Student: The target is a CVNH domain-containing protein from Alphaproteobacteria.

Target sequence: MRIALLLALGCATPAAADVWTFETPSENIQCVVGMGHDSSDLECTIIERHGPPAAARPAGCTSDWGHTFLMYDRGPVRMSCAPVNAGRGGFDRADYGVTGEFGGFTCHSSREGLECRNLDGHGFFLSRARQTVF

Starting binder: MSEEERERRREEAREQFAADVEDVLEIRRSFLETGDLSPEQEEKLEEIVRYLAENADFATDEEQRRNQALVEVIAKLMKEQRFRRQQ

Co-folded model of the target and the binder:
């Protein structure tokens, strides 16, 4: 009856640092995940978007605004004032209906859009029609 | 080049890749906080790209995708740095 099942949990090698990219099937939303030793970050860019930006353009921003969203595995989402790369494709495909968990992030790809959250519950929802930060 | 030598090069490249990812992520965080890349940080990013190019022939398809992901992060950083310096 006594089977000492030893799981080598205490000796598990930490995952090596890695970088991963993915995009939605329309190729309109492209993301980069960095998974480091101490923390991870996720940056997603929506190429074509409509409607007001999720936050007001900062006074010093003279580049594209409302397209790029960054968060660490904990903490609030930040938006970037940066030119949008017009190139599409070449990223791994996050098929509609798929939920991925990686680096402390959870992302769900659907026909309505892409939603990503971090360990603190902060995140964003991106679609052509609407972009929100939470 | 022998099969053993190709595998050795591949193993070395895998170890270097993880270290380079750590460096790139740290540089990215610094850039997001300061808005600038130091000359040393720019040189490090360029060294990483050069190393990835030199070892491309030994990479598996999956390693090539990971390498390209890292190159994309670096390219975006360098593009943002150039844009900000033109402002």

All structures and binding outcomes here are computed predictions, not measurements.

What happens when the first step mutates the binder's phenylalanine 83 to histidine?

Tutor: It ranks about the same, so the starting design stays. In helix 3, Phe83 rests against the target's Ser63 and Pro83, whereas histidine finds no stable partner. Binder Lys76 also loses its links to target Glu43 and Thr45.

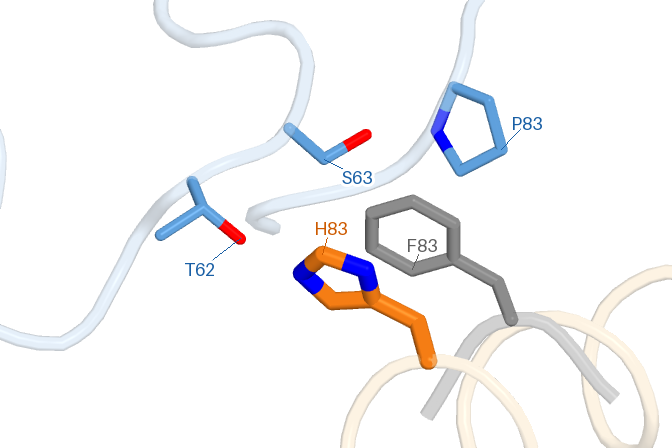
Phenylalanine 83 (gray) to histidine (orange), with target Thr62, Ser63 and Pro83 in blue. Dashes in these pictures mark polar contacts in a single prediction; some don't hold up in repeat predictions, and the text doesn't count them.

Student: What about leucine 32 to phenylalanine?

Tutor: Predicted affinity increases, making this the best design so far. Both side chains reach from helix 1 to target Leu70. The larger ring may cover that surface better, though the contacts don't explain the gain: hydrogen bonds to target Arg78 and Thr45 actually disappear.

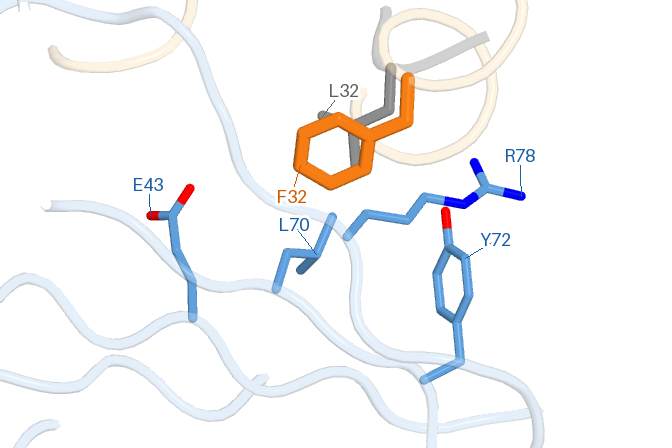
Leucine 32 to phenylalanine, with target Glu43, Leu70, Tyr72 and Arg78.

Student: With Phe32 in place, how does phenylalanine 83 to histidine fare?

Tutor: The ranking hardly moves, and the mutation isn't kept. It trades contact with target Ser63 for contact with target Pro83.

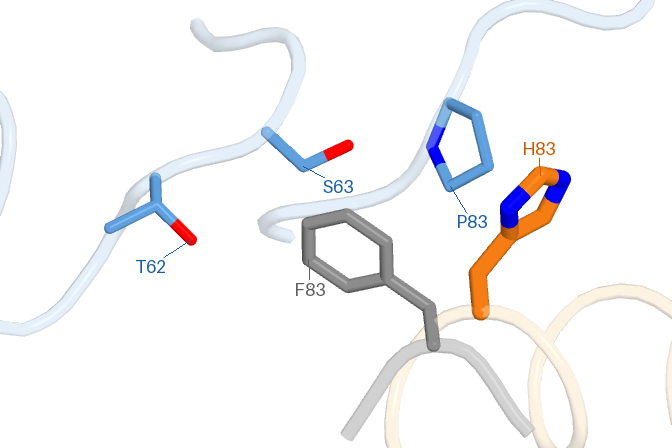
Phenylalanine 83 to histidine, near target Thr62, Ser63 and Pro83.

Student: And phenylalanine 83 to glutamine?

Tutor: Predicted binding is essentially unchanged, so Phe83 stays. Glutamine leaves target Ser63, lies against target Pro83 and hydrogen-bonds to target Asn85. This position seems to accept aromatic and polar side chains alike.

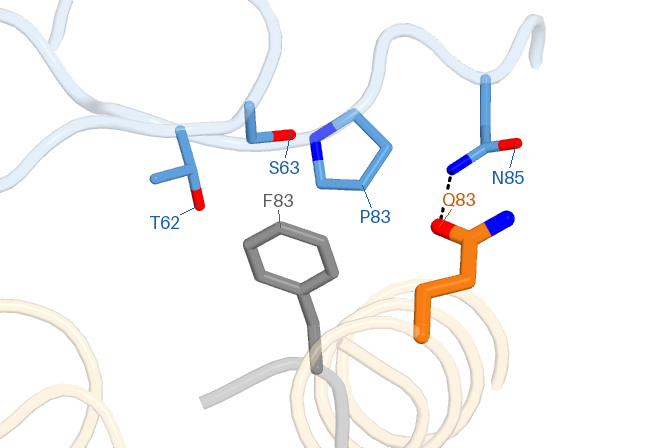
Phenylalanine 83 to glutamine, with target Ser63, Pro83 and Asn85.

Student: What comes of glutamate 22 to aspartate, arginine 28 to leucine and phenylalanine 32 to glutamate?

Tutor: That design ranks far lower and is dropped. It can't be placed reliably, so only the old helix 1 contacts offer clues. Glu22 hydrogen-bonds to the backbone of target His37, Arg28 forms salt bridges with target Asp41 and Glu43, and Phe32 covers target Leu70. Removing a positive charge and adding a negative one near those acids probably hurts.

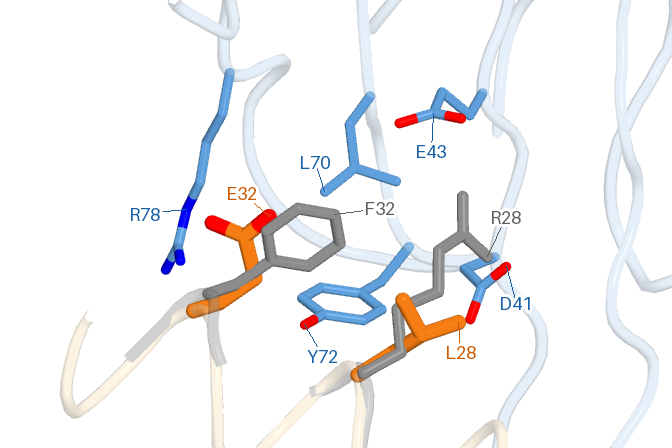
Phenylalanine 32 to glutamate and arginine 28 to leucine, overlaid on the earlier pose, with target Asp41, Glu43 and Leu70.

Student: How about phenylalanine 17 to isoleucine, arginine 28 to leucine and glutamine 68 to phenylalanine?

Tutor: The variant is predicted to bind much more weakly, and none is kept. Uncharged Leu28 only grazes target Asp41, forfeiting arginine's salt bridges, and binder Arg66 loses its bridge to target Asp18. Positions 17 and 68 give up only faint contacts, so the lost charge pairs are the likelier cause.

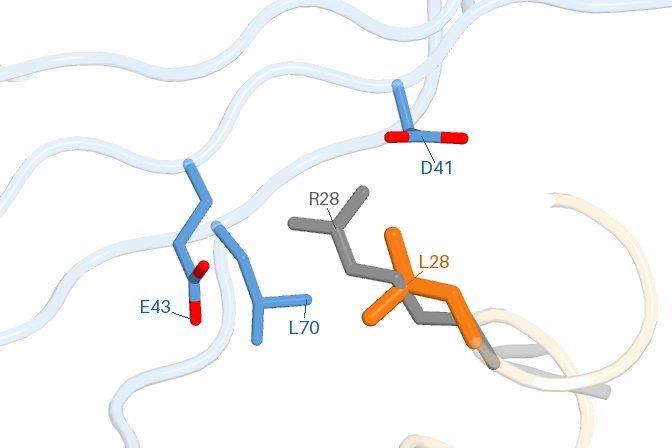
Arginine 28 to leucine, with target Asp41, Glu43 and Leu70.

Student: What do leucine 25 to tyrosine and glutamate 80 to tryptophan do?

Tutor: Predicted affinity decreases sharply, so both are discarded. Leu25, in helix 1, fits against target Gly34 and Met35, while Glu80, in helix 3, brushes target Ala82. The bulky rings may not fit, but the variant has no dependable pose to confirm that.

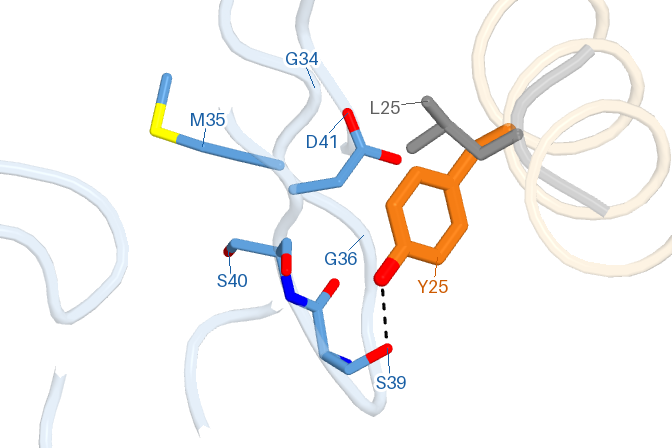
Leucine 25 to tyrosine, with target Gly34, Met35 and Gly36.

Student: And glutamate 33 to isoleucine?

Tutor: It ranks lower, so Glu33 stays. This helix 1 glutamate forms a salt bridge with target Arg78, whereas isoleucine makes no lasting contact. That suggests the charge pair is useful.

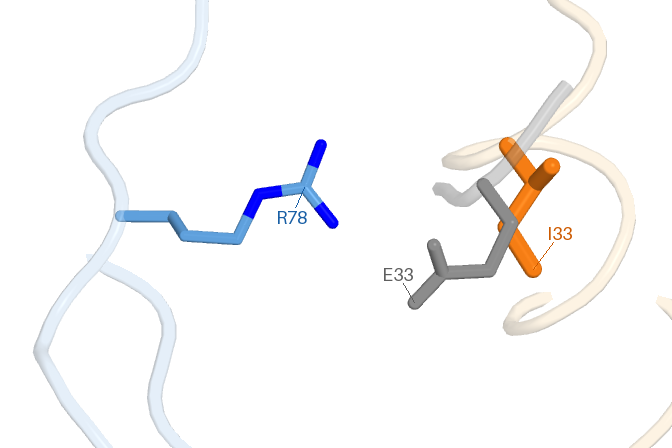
Glutamate 33 to isoleucine, with target Arg78.

Student: What about glutamate 72 to proline with phenylalanine 83 to histidine?

Tutor: The pair ranks far higher and gives the best design so far. In helix 3, Pro72 exchanges a hydrogen bond to the backbone of target Arg88 for contact with target Phe91, and His83 meets target Pro83. Helix 1 gains contact with target Val32 and Glu43 while losing some elsewhere. Since histidine alone changes little, proline probably drives the gain, perhaps because its nonpolar ring suits an aromatic neighbor.

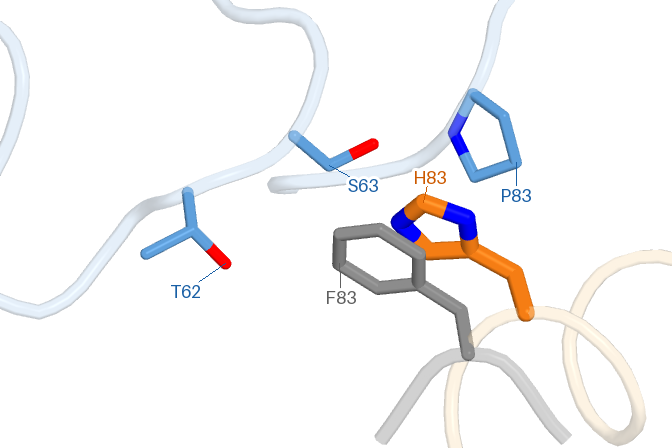
Phenylalanine 83 to histidine, beside target Thr62, Ser63 and Pro83.

Student: From there, what follows valine 21 to alanine, phenylalanine 32 to leucine and histidine 83 to phenylalanine?

Tutor: Binding is predicted to be weaker, and none carries forward. In helix 1, Val21 contacts target Ala17 and Asp18, but alanine scarcely reaches the former. Leu32 keeps target Leu70 yet misses target Asp41 and Glu43, while Phe83 adds target Ser63. The two smaller side chains plausibly leave the interface less filled.

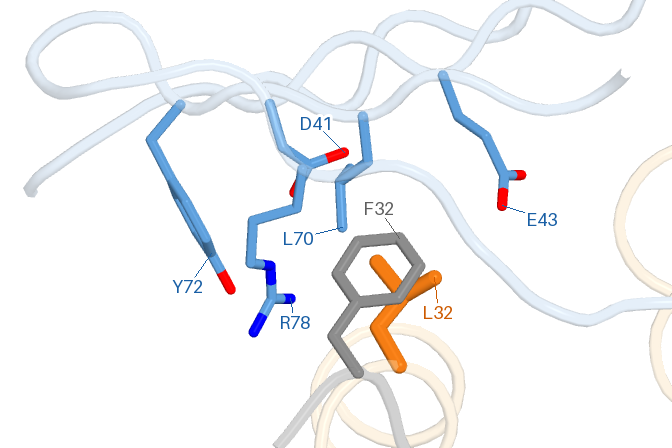
Phenylalanine 32 to leucine, with target Asp41, Glu43 and Leu70.

Student: Suppose the binder's leucine 25, arginine 66 and leucine 70 each change to tyrosine?

Tutor: The result ranks much lower and is set aside. The original residues touch target Gly34, Asp18 and Val19, respectively, and no trustworthy pose emerges with the tyrosines. Crowding is possible, although Tyr25 again comes with other mutations and can't take sole blame.

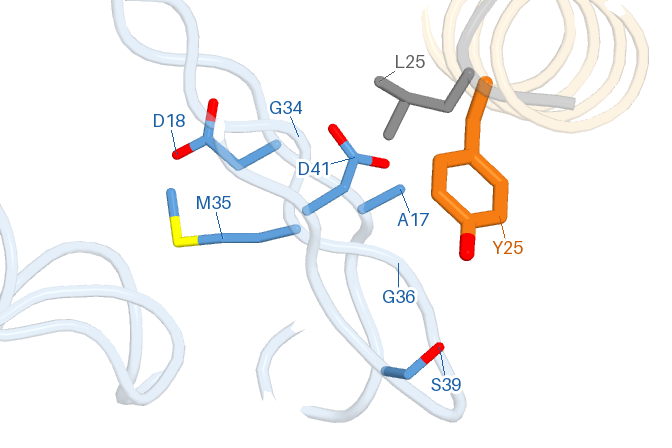
Leucine 25 to tyrosine, overlaid on the earlier pose, with target Gly34, Met35 and Gly36.

Student: How do arginine 10 to lysine, leucine 25 to valine and glutamine 68 to lysine fare?

Tutor: This design is predicted to bind more tightly and becomes the best design so far. Position 10 has no stable target contact either way. Val25 lightly skims target Ala17 to Val19 and Gly34 to Gly36, and Lys68, in helix 3, settles against target Gly90, which glutamine only brushes. No mutation can be credited individually.

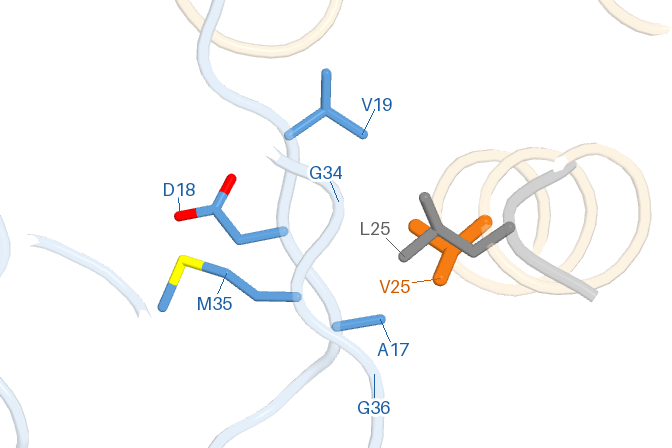
Leucine 25 to valine, with target Ala17 to Val19 and Gly34 to Gly36.

Student: What about valine 25 to arginine and phenylalanine 32 to histidine?

Tutor: Predicted affinity decreases greatly, so neither stays. Arg25 gains a salt bridge to target Asp41, and His32 hydrogen-bonds to target Glu43 and Ser80. However, the binder shifts, with Glu22 leaving target His37 and Arg29 losing the backbone of target Ser39. The new polar contacts apparently don't make up for the disturbed fit.

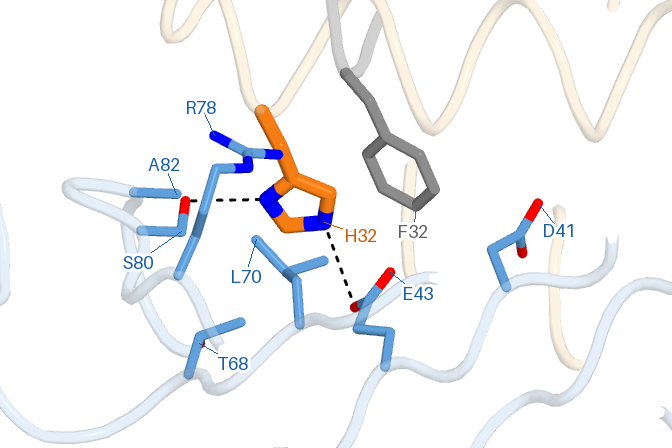
Phenylalanine 32 to histidine, with target Glu43, Leu70 and Ser80.

Student: And arginine 28 to proline, lysine 68 to methionine and glutamine 87 to valine?

Tutor: Together they rank far lower and are rejected. The new pose is uncertain, but proline can't reproduce Arg28's salt bridges and may distort helix 1. Valine's side chain can't replace the terminal Gln87's hydrogen bond to target Thr62, and whether Met68 keeps target Gly90 is unknown.

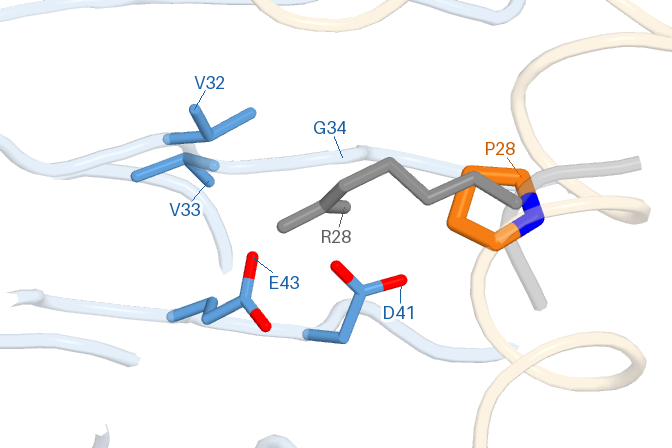
Arginine 28 to proline, overlaid on the earlier pose, with target Val32, Asp41 and Glu43.

Student: What happens with glutamate 22 to arginine, arginine 28 to lysine and leucine 70 to phenylalanine?

Tutor: Much weaker binding is predicted, so the best design so far stands. Lys28 still pairs with target Asp41 and Glu43, and Phe70 still meets target Val19. But Arg22 lacks the hydrogen bond to target His37, the binder moves, and Arg29 loses its bridge to target Asp41. Conserving the charge at 28 doesn't rescue this combination.

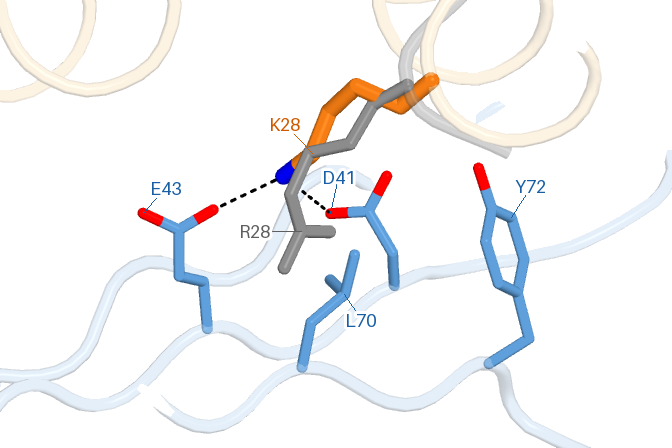
Arginine 28 to lysine, with the old binder overlaid on the new pose, near target Asp41 and Glu43.

Student: How about phenylalanine 32 to glutamate and alanine 69 to isoleucine?

Tutor: This step ranks much lower and isn't kept. Glu32 retains only target Leu70, while Ile69, in helix 3, spreads from target Thr21 onto Val19 and Trp20. The binder is displaced, again separating Arg29 from target Asp41. Charge repulsion at 32, bulk at 69, or both could be responsible.

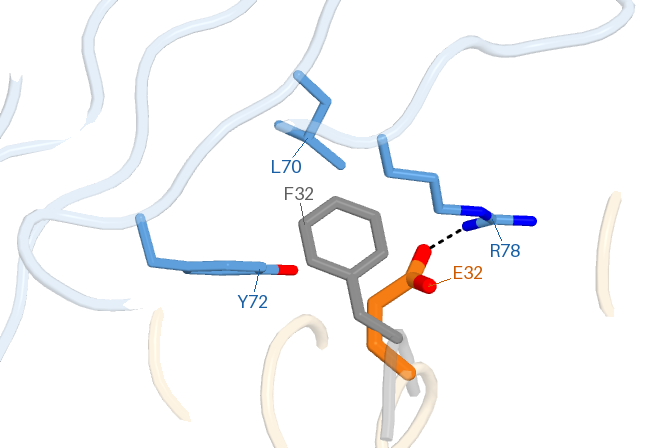
Phenylalanine 32 to glutamate, with the old binder overlaid on the new pose, near target Leu70, Tyr72 and Arg78.

Student: What does proline 72 to alanine do?

Tutor: Predicted affinity decreases, so proline stays. Its ring lies against target Gly90 and Phe91, contacts that alanine doesn't maintain, and binder Arg65 loses its bonds to target Asp18 and Val19. This single mutation supports a contribution from proline itself.

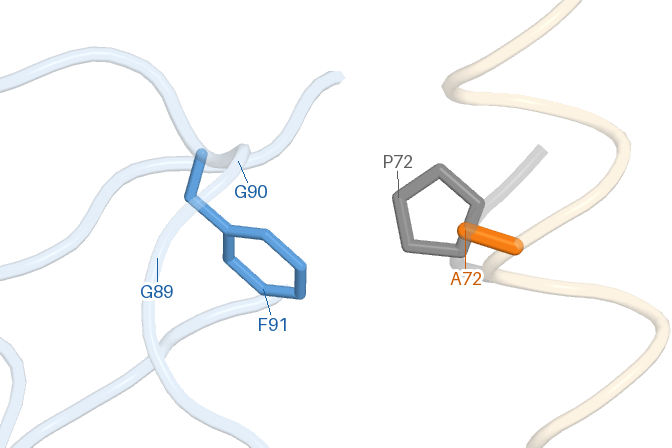
Proline 72 to alanine, with target Gly89, Gly90 and Phe91.

Student: And valine 25 to leucine with glutamate 80 to aspartate?

Tutor: The ranking is about level, and neither is adopted. Leu25 rests on target Gly34. The shorter Asp80 keeps target Pro83 and escapes the like charge of target Glu43, but binder Arg28 loses its bridge to that glutamate. These effects may cancel.

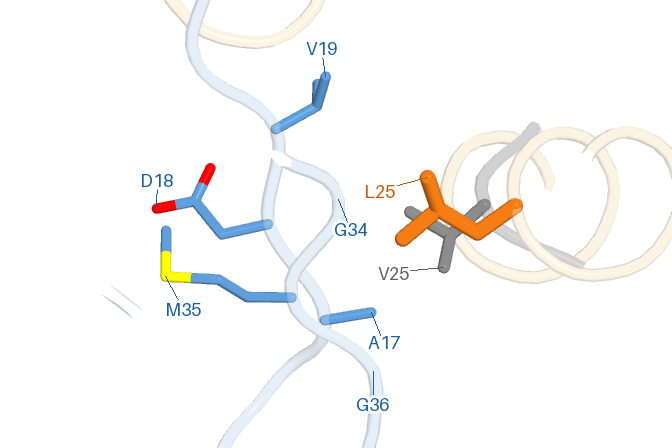
Valine 25 to leucine, with target Ala17 to Val19 and Gly34 to Gly36.

Student: Which design is best overall?

Tutor: The one carrying Lys10, Val25, Phe32, Lys68, Pro72 and His83. It ranks far higher than the start, and its interface is predicted with confidence.

Its sequence: MSEEERERRKEEAREQFAADVEDVVEIRRSFFETGDLSPEQEEKLEEIVRYLAENADFATDEEQRRNKALVPVIAKLMKEQRHRRQQ

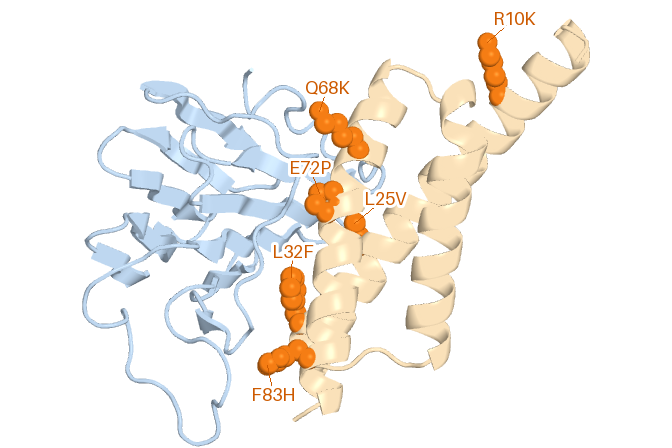
The final complex, with the target pale blue, the binder pale orange and side chains that differ from the start as orange spheres.

Student: So what does this target want from a binder?

Tutor: On helix 1, the predictions favor arginines at 28 and 29 facing the target's acidic Asp41 and Glu43 patch, glutamate at 33 for target Arg78, and phenylalanine at 32 over target Leu70. They also favor retaining Val21 and Glu22 near target Ala17, with valine or leucine at 25. On helix 3, they favor proline at 72 against target Gly90 and Phe91, while 83 tolerates several side chains.

They disfavor stripping the charge from 33 or replacing proline with alanine at 72. Uncharged residues at 28, glutamate at 32, and bulky side chains at 25 or 69 also look best avoided, though that evidence comes only from combined mutations.